Interviewer: What is the target, and where does the binder sit?

Designer: It is a DUF961 domain-containing protein from Enterococcus. The binder, a nanobody, is modelled against a surface made mostly of strands and loops. The structures and binding effects, however plausible, are computed rather than measured.

Interviewer: The target sequence is: MDYLKLKPKETFGTLSFVGKPIKGAEYMQGSGQDRKHVGNYVRMLSSRQAETLEFIVDPRINLSEFKFGDVVTIEDVKAEPMVEATRNGAIKGWRLFVQSIKKGNA

The starting nanobody is: EVQLVESGGGLVQPGGSLTLSCAASGSIFGIDLMAWYRQAPGKKRELVAGIFSDGYIDYMDSVKGRFTISRDNAKNSVYLQMNSLRAEDTAVYYCAAFGPYNRGRGYWGQGTLVTVSS

Backbone model:
Amino acid sequence: MDYLKLKPKETFGTLSFVGKPIKGAEYMQGSGQDRKHVGNYVRMLSSRQAETLEFIVDPRINLSEFKFGDVVTIEDVKAEPMVEATRNGAIKGWRLFVQSIKKGNA
Amino acid sequence: EVQLVESGGGLVQPGGSLTLSCAASGSIFGIDLMAWYRQAPGKKRELVAGIFSDGYIDYMDSVKGRFTISRDNAKNSVYLQMNSLRAEDTAVYYCAAFGPYNRGRGYWGQGTLVTVSS
């Protein structure tokens, strides 16, 4: 799979933890009996860009250690394009995978 | 283009209450989060409360149980009810609107001052 490697600080600036989606918090890959839990969605805020962001984090990361409004640092962000099946490869957005999240300096 | 206008700030005694309002002019279509931030003199701006378009609401720990964020879609407005105010709640409060990544622009209001003092 082709990913764009992003530099988090240069791309998003300061990130704040805001929680998980009410629905669809688990990211699954595969279909039917081969479906696997690959990550968990987490919401962040980029105050510089004034954007909400959804990242997919490794399911082994314990998100309960983070509180609403915590400044966080993330590493090894990979962006996967989301394409519409009916638009011949048109990109409709990005899926953002993250290998680690740590509480940052406030 | 959206403009956010805060109101309701003022001087209040410790233990008092205030309601802040944030009126949005223009369409808030595509906005994913409405939030309140605050900035006290000499301190960094901090996230106080947020309400997402899917109904998720959360608060910073120091205001939980005292502050309530709400939204009135018919009036295109967001509110922050602040109860049991303390001196440390003194700050300029900002309303902010956040669009989802790659979808829209975010917006900030100009702020409203809340002073909690005897």
């Amino acid at each position: 799979m082709d990913y764009l490697k992003l530099k988090p600080k240069e791309t998003f600036g300061t990130l704040s933890f805001v929680g998980k989606p009410i629905k669809g918090a688990e990211y699954m890959q595969g279909s039917g009996q081969d479906r696997k839990h690959v990550g968990n969605y987490v919401r962040m805020l980029s105050s510089r860009q004034a954007e909400t962001l959804e990242f997919i984090v490794d399911p082994r990361i314990n998100l309960s250690e983070f509180k609403f409004g915590d400044v966080v640092t993330i590493e090894d962000v990979k962006a996967e394009p989301m394409v519409e099946a009916t638009r011949n490869g048109a990109i409709k957005g990005w899926r953002l995978f993250v290998q680690s999240i740590k509480k940052g300096n406030a | 283009e959206v403009q956010l206008v805060e109101s309701g700030g003022g001087l209040v005694q410790p233990g008092g209450s205030l309601t802040l309002s944030c009126a949005a002019s223009g369409s808030i279509f595509g906005i994913d989060l409405m939030a309140w931030y605050r900035q006290a003199p000499g301190k960094k701006r901090e996230l106080v409360a947020g309400i997402f378009s899917d109904g998720y609401i959360d608060y910073m720990d120091s205001v939980k149980g005292r502050f309530t964020i709400s939204r009135d879609n018919a009036k295109n407005s967001v509110y922050l009810q602040m109860n049991s105010l303390r001196a440390e709640d003194t700050a300029v409060y900002y309303c902010a609107a956040f669009g989802p990544y790659n979808r829209g622009r975010g917006y900030w209001g100009q702020g409203t001052l809340v002073t909690v003092s005897s």

Numbering runs sequentially along each chain, without an antibody scheme. Each mutant is compared with the parent, the best design so far. For A97→M, which way does binding move?

Designer: Upward: predicted binding improves, and M97 is carried forward. In CDR3, A97 only grazes target A50, and methionine makes no lasting target contact. Binder Y101 gains packing on target E51, while binder G99 loses a backbone hydrogen bond to A50. These contacts don't explain the gain.

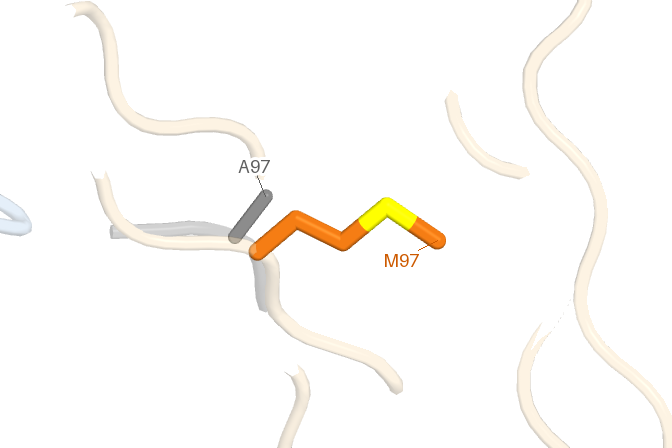
A97→M, with the old side chain gray and the new one orange; target residues, blue in close-ups, are too distant to appear here. Dashes in these pictures mark polar contacts in a single prediction; a bond that most other predictions lack is treated as absent in the text.

Interviewer: Assume G106→E is introduced. Is binding predicted to drop?

Designer: Yes, sharply. This CDR3 glycine skims target A50, and glutamate packs against it. Despite some gains elsewhere, binder Y56 loses its hydrogen bond to the backbone of target V18, and binder F98 leaves target S47. Accommodating a side chain here may shift the whole nanobody.

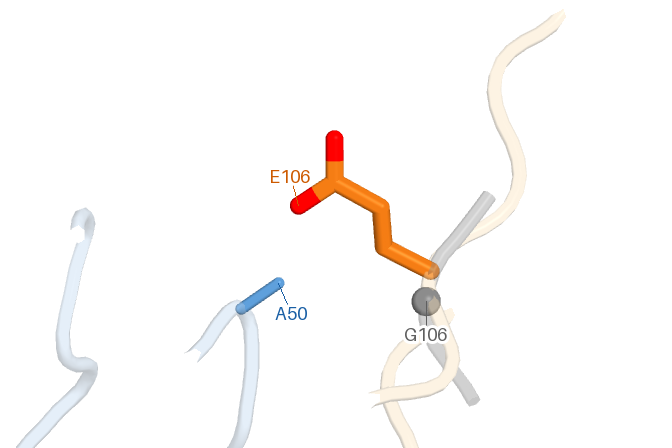
G106→E beside target A50.

Interviewer: Evaluate G106→M: better binder, worse, or equivalent?

Designer: A far worse binder in the prediction. The mutant has no reliable placement on the target, so its contacts are unknown. With charged and hydrophobic replacements both faring badly, I infer that glycine's smallness or flexibility matters next to target A50.

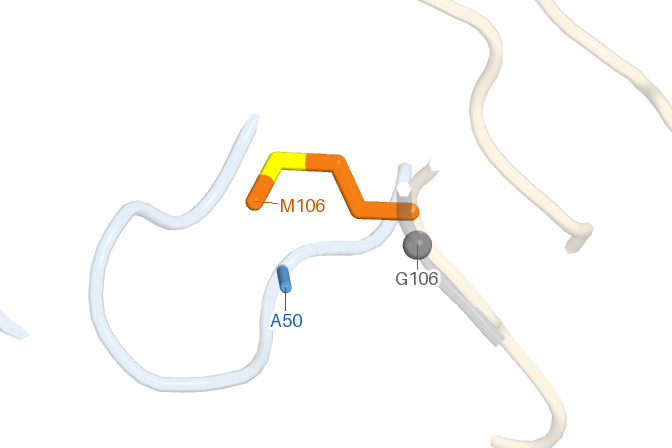
G106→M beside target A50.

Interviewer: True or false: D54→G strengthens binding.

Designer: False; predicted binding gets weaker. In CDR2, D54 rests against target I22 and forms a salt bridge with target R43. Glycine does neither, and neighbouring binder Y56 loses its hydrogen bond to target V18. Depriving the arginine of its negative partner is a likely cost.

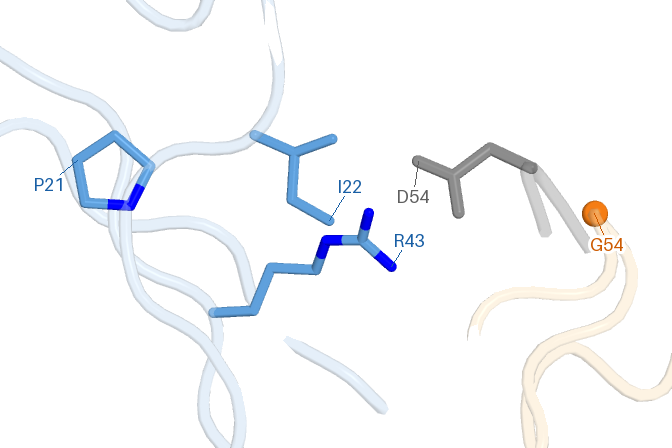
D54→G with target P21, I22 and R43.

Interviewer: Does D32→Y disrupt association with the target?

Designer: Yes, modelled association weakens. D32, in CDR1, touches and hydrogen-bonds to target T52, whereas tyrosine finds no stable partner. Binder L33 and F52 also lose T52, although CDR3 gains some contacts. A short polar side chain seems to fit beside this threonine better than a large ring.

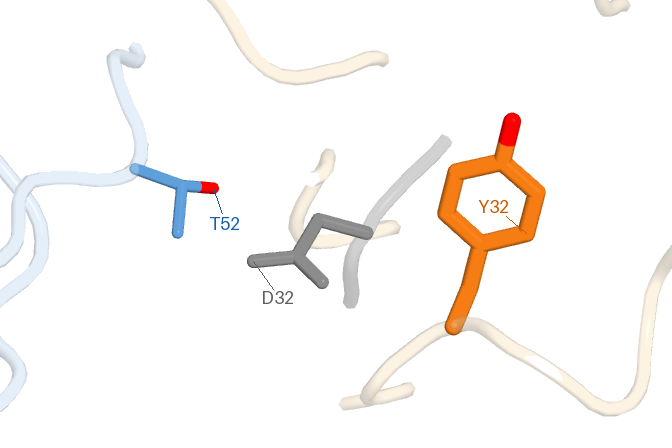
D32→Y beside target T52.

Interviewer: Which direction does binding take with F52→V + F98→M + N102→G + R103→L?

Designer: Downward: predicted binding deteriorates greatly, and no dependable complex emerges. In the parent, F52 of CDR2 covers target V18, R43 and T52, and F98 of CDR3 covers target L45, S47, A50 and E51. Binder N102 and R103 hydrogen-bond to target E51 and K92, respectively. Removing both rings may hollow out the interface, but no substitution is isolated.

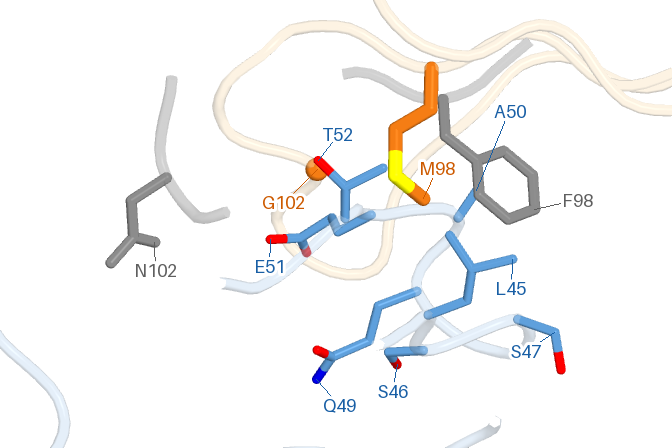
F98→M + N102→G laid onto the parent's pose, with target L45, S47, A50 and E51.

Interviewer: Suppose D54→F + G55→W + G99→H + G106→N is introduced. Is binding expected to fall?

Designer: Yes, steeply, and the nanobody's position becomes uncertain. The acid that pairs with target R43 disappears, and binder glycines near target I22, T52 and A50 all acquire side chains. Lost charge pairing and crowding in CDR2 and CDR3 are both plausible causes.

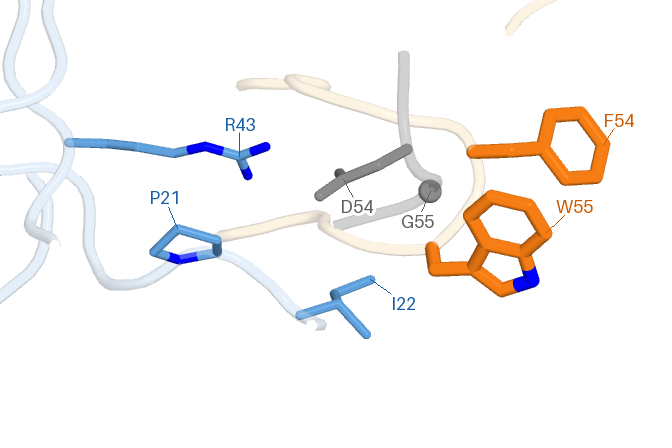
D54→F + G55→W laid onto the parent's pose, with target P21, I22 and R43.

Interviewer: Is D58→M + G99→N + N102→V + R105→F better, worse, or equivalent?

Designer: Far worse, as computed. The parent's D58 lies against target F68, its G99 and N102 backbones bond to target T52 and E51, and its R105 brushes target A50. Several polar side chains turn hydrophobic, but without a trustworthy arrangement I can't assign the loss to any one.

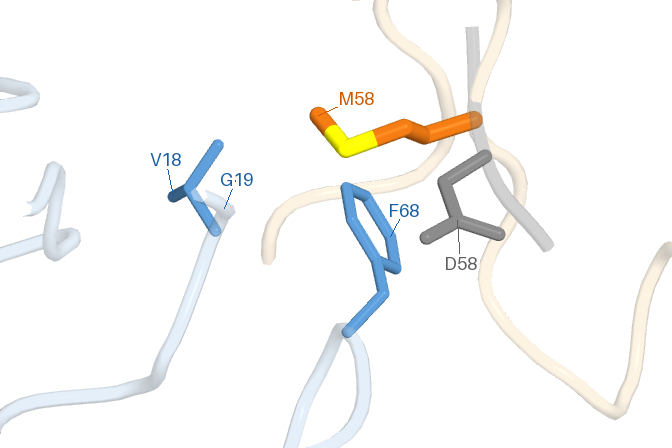
D58→M with target V18, G19 and F68.

Interviewer: True or false: G50→K + Y56→I + F98→N + G99→S strengthens binding.

Designer: False; predicted binding is much weaker, with no clear docking position. The mutant gives up Y56, which engages target V18 and I22, and the F98 ring over target L45. It also puts a long, charged lysine near target F68. Any of these might contribute.

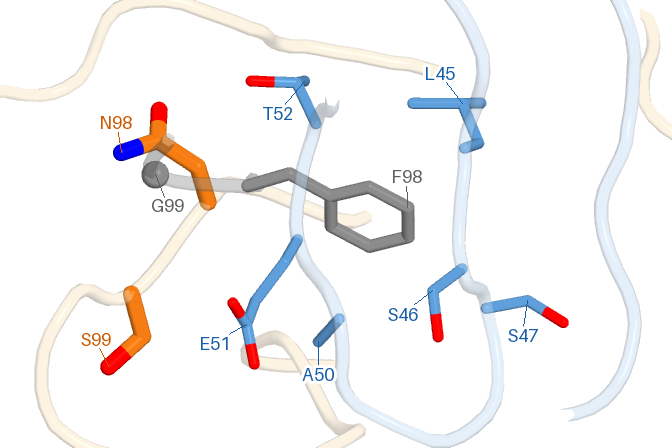
F98→N + G99→S laid onto the parent's pose, with target L45, A50, E51 and T52.

Interviewer: Does Y101→I disrupt association?

Designer: Yes, severely in the model. This CDR3 tyrosine lies against target F12, E51 and L53. Isoleucine sits on T52, L53 and E54 instead, missing F12. Backbone pairing with target T52 passes from binder positions 99 and 101 to N102, which suggests that a large ring holds the loop in register.

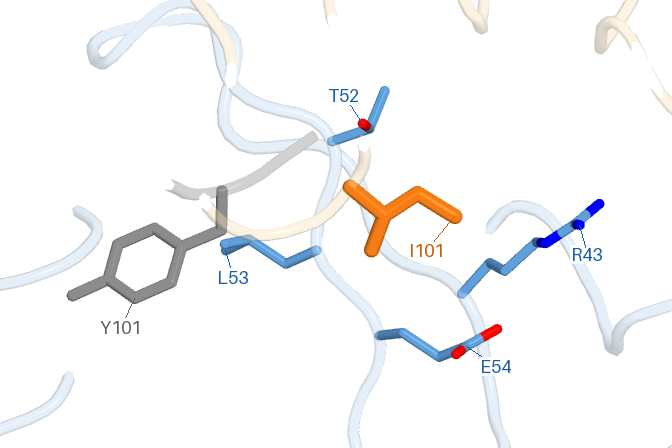
Y101→I, with the parent laid onto the new pose, near target T52, L53 and E54.

Interviewer: For F52→R, which way does binding go?

Designer: Far downward in the prediction, leaving no credible bound structure. The parent's phenylalanine lies across target V18, R43 and T52. Arginine would replace that flat hydrophobic surface with a positive charge beside R43, so repulsion and lost packing are reasonable suspects.

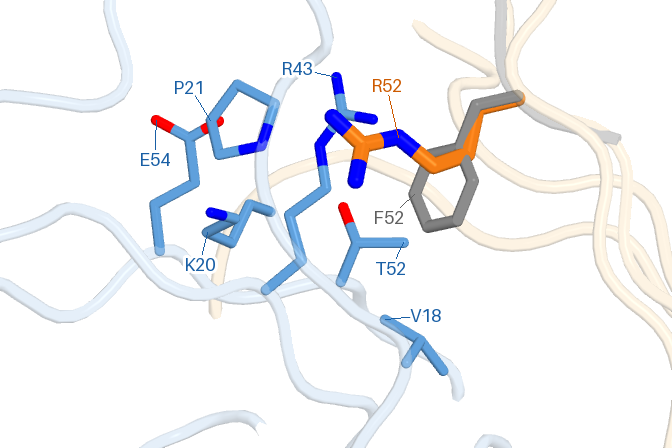
F52→R laid onto the parent's pose, with target V18, R43 and T52.

Interviewer: Assume D32→E + Y56→D + D58→E + N102→G. Is binding predicted to drop?

Designer: Yes, it is predicted to drop. Binder D56 gains a salt bridge with target R43 and bonds to the backbone of I22 instead of V18, while binder E58 keeps target F68. But binder positions 32 and 102 lose their hydrogen bonds to target T52 and E51. An added salt bridge doesn't guarantee a net gain.

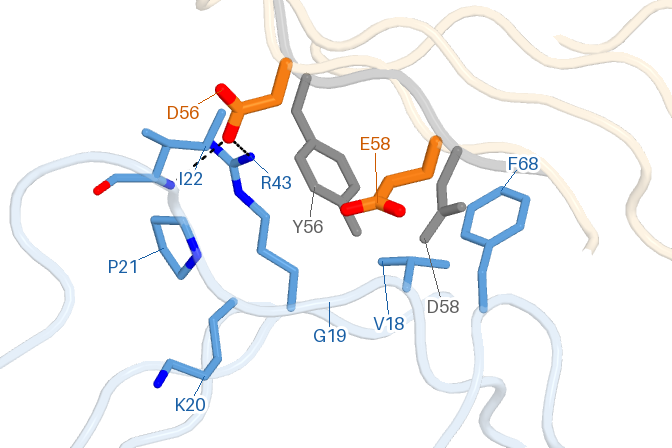
Y56→D + D58→E with target V18, I22, R43 and F68.

Interviewer: Evaluate G99→W + R103→S + R105→K + G106→E: better, worse, or equivalent?

Designer: A worse binder, by prediction. W99 loses the backbone pairing with target T52, and S103 trades target K92 for Q49 and E51. Binder K105 and E106 merely skim target A50. The decline is smaller than with G106→E alone, so that substitution's cost may depend on the surrounding loop.

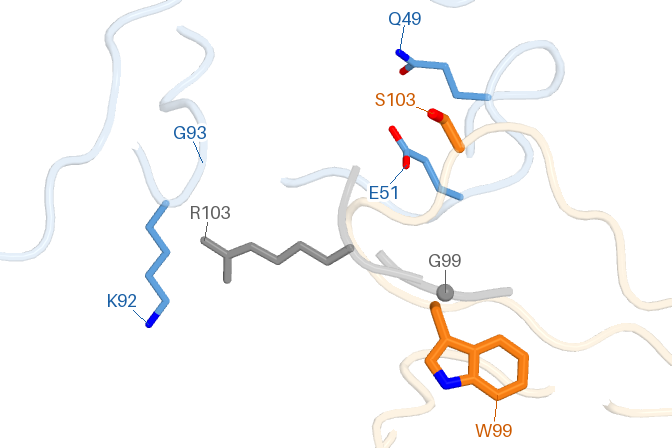
G99→W + R103→S with target Q49, E51 and K92.

Interviewer: True or false: G99→N alone strengthens binding.

Designer: True, predicted binding improves, and N99 joins M97 in the parent. It keeps glycine's backbone bond with target T52 and adds one with A50. Binder R105 and G106 now engage target Q49, although binder Y56 loses its hydrogen bond. Asparagine may favor a loop shape that pairs well with this strand, a benefit hidden in the earlier combination containing it.

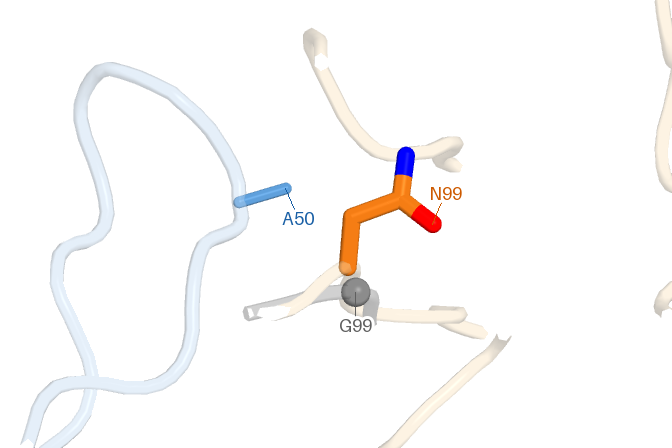
G99→N beside target A50.

Interviewer: What is the direction for I31→S + N99→G + P100→D + N102→K?

Designer: Downward: computed binding deteriorates greatly. Restoring G99 removes the backbone bond with target A50, and K102 lets go of target E51. Binder positions 31 and 100 make little or no contact either way. Farther off, binder D54 loses its salt bridge with target R43. The reversal probably contributes, but the effects can't be separated.

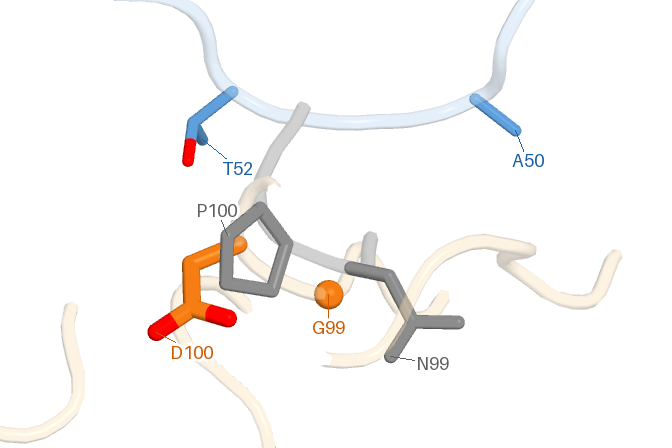
N99→G + P100→D with target A50 and T52.

Interviewer: Suppose D32→N + L33→F + Y59→R + Y101→W is introduced. Is binding predicted to drop?

Designer: No, it's predicted to rise, and all four are carried forward. W101 keeps target F12, L53 and L96 and adds E51 and W94. N32 preserves the hydrogen bond to target T52, F33 still covers target L45 and T52, and R59 remains at the edge of target F68. Binder Y56 regains its hydrogen bond. Tryptophan's broader ring plausibly fills the hydrophobic patch better, but the credit belongs to the set.

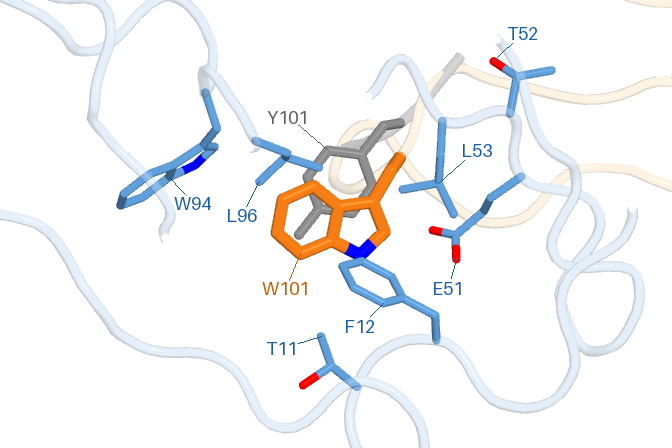
Y101→W with target F12, E51, L53, W94 and L96.

Interviewer: Does G55→R disrupt association?

Designer: Yes, predicted association suffers badly, with no convincing placement. G55 sits in CDR2, just touching target I22. Arginine might strain a turn that needs glycine, or bring positive charge too near target R43.

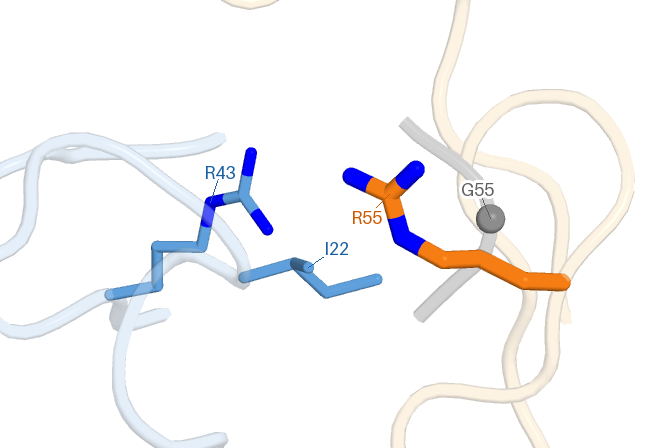
G55→R laid onto the parent's pose, with target I22 and R43.

Interviewer: Evaluate F98→H: better, worse, or equivalent?

Designer: Far worse in the model. Histidine keeps target L45, A50 and T52 but loses E51. Binder Y56 comes away from target V18, while binder F33 gains target F68. A smaller, more polar ring probably suits the hydrophobic surface around L45 and A50 less well.

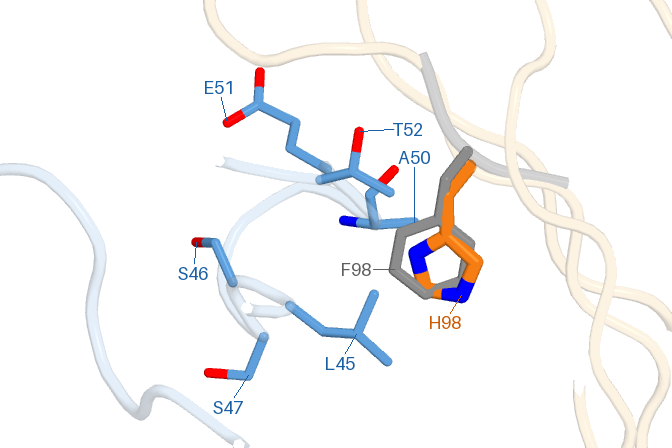
F98→H with target L45, A50, E51 and T52.

Interviewer: Which design is best overall?

Designer: The one carrying D32→N + L33→F + Y59→R + A97→M + G99→N + Y101→W. It is predicted to bind far better than the start, with a confidently modelled interface.

Its sequence is: EVQLVESGGGLVQPGGSLTLSCAASGSIFGINFMAWYRQAPGKKRELVAGIFSDGYIDRMDSVKGRFTISRDNAKNSVYLQMNSLRAEDTAVYYCAMFNPWNRGRGYWGQGTLVTVSS

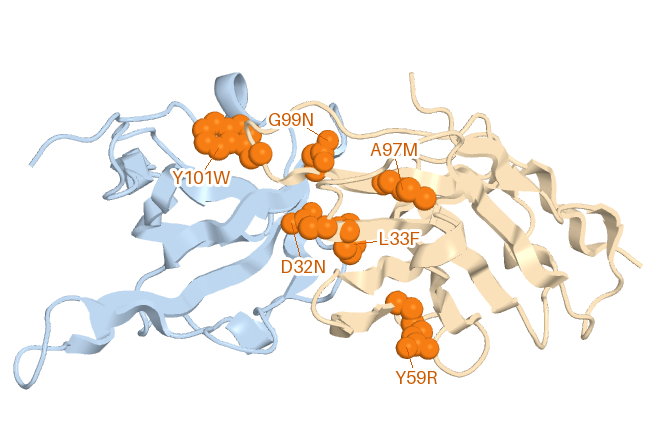
The final complex, with the target pale blue, the binder pale orange and side chains that differ from the start as orange spheres.

Interviewer: So what does this target want from a binder?

Designer: The predictions favor a CDR3 whose backbone pairs with target Q49, A50 and T52, with asparagine at binder position 99 and glycine at 106. Around that pairing they favor aromatic side chains: a large ring at 101 against target F12, L53, W94 and L96, phenylalanine at 98 over target L45 and A50, and phenylalanine at 52 against target V18 and R43. They also prefer an acid at 54 facing R43, a short hydrogen-bonding residue at 32 beside T52, and methionine at 97, apparently acting indirectly.

They disfavor replacing those binder rings with smaller or more polar groups, adding positive charge near target R43, and putting long side chains in place of binder G55 or G106.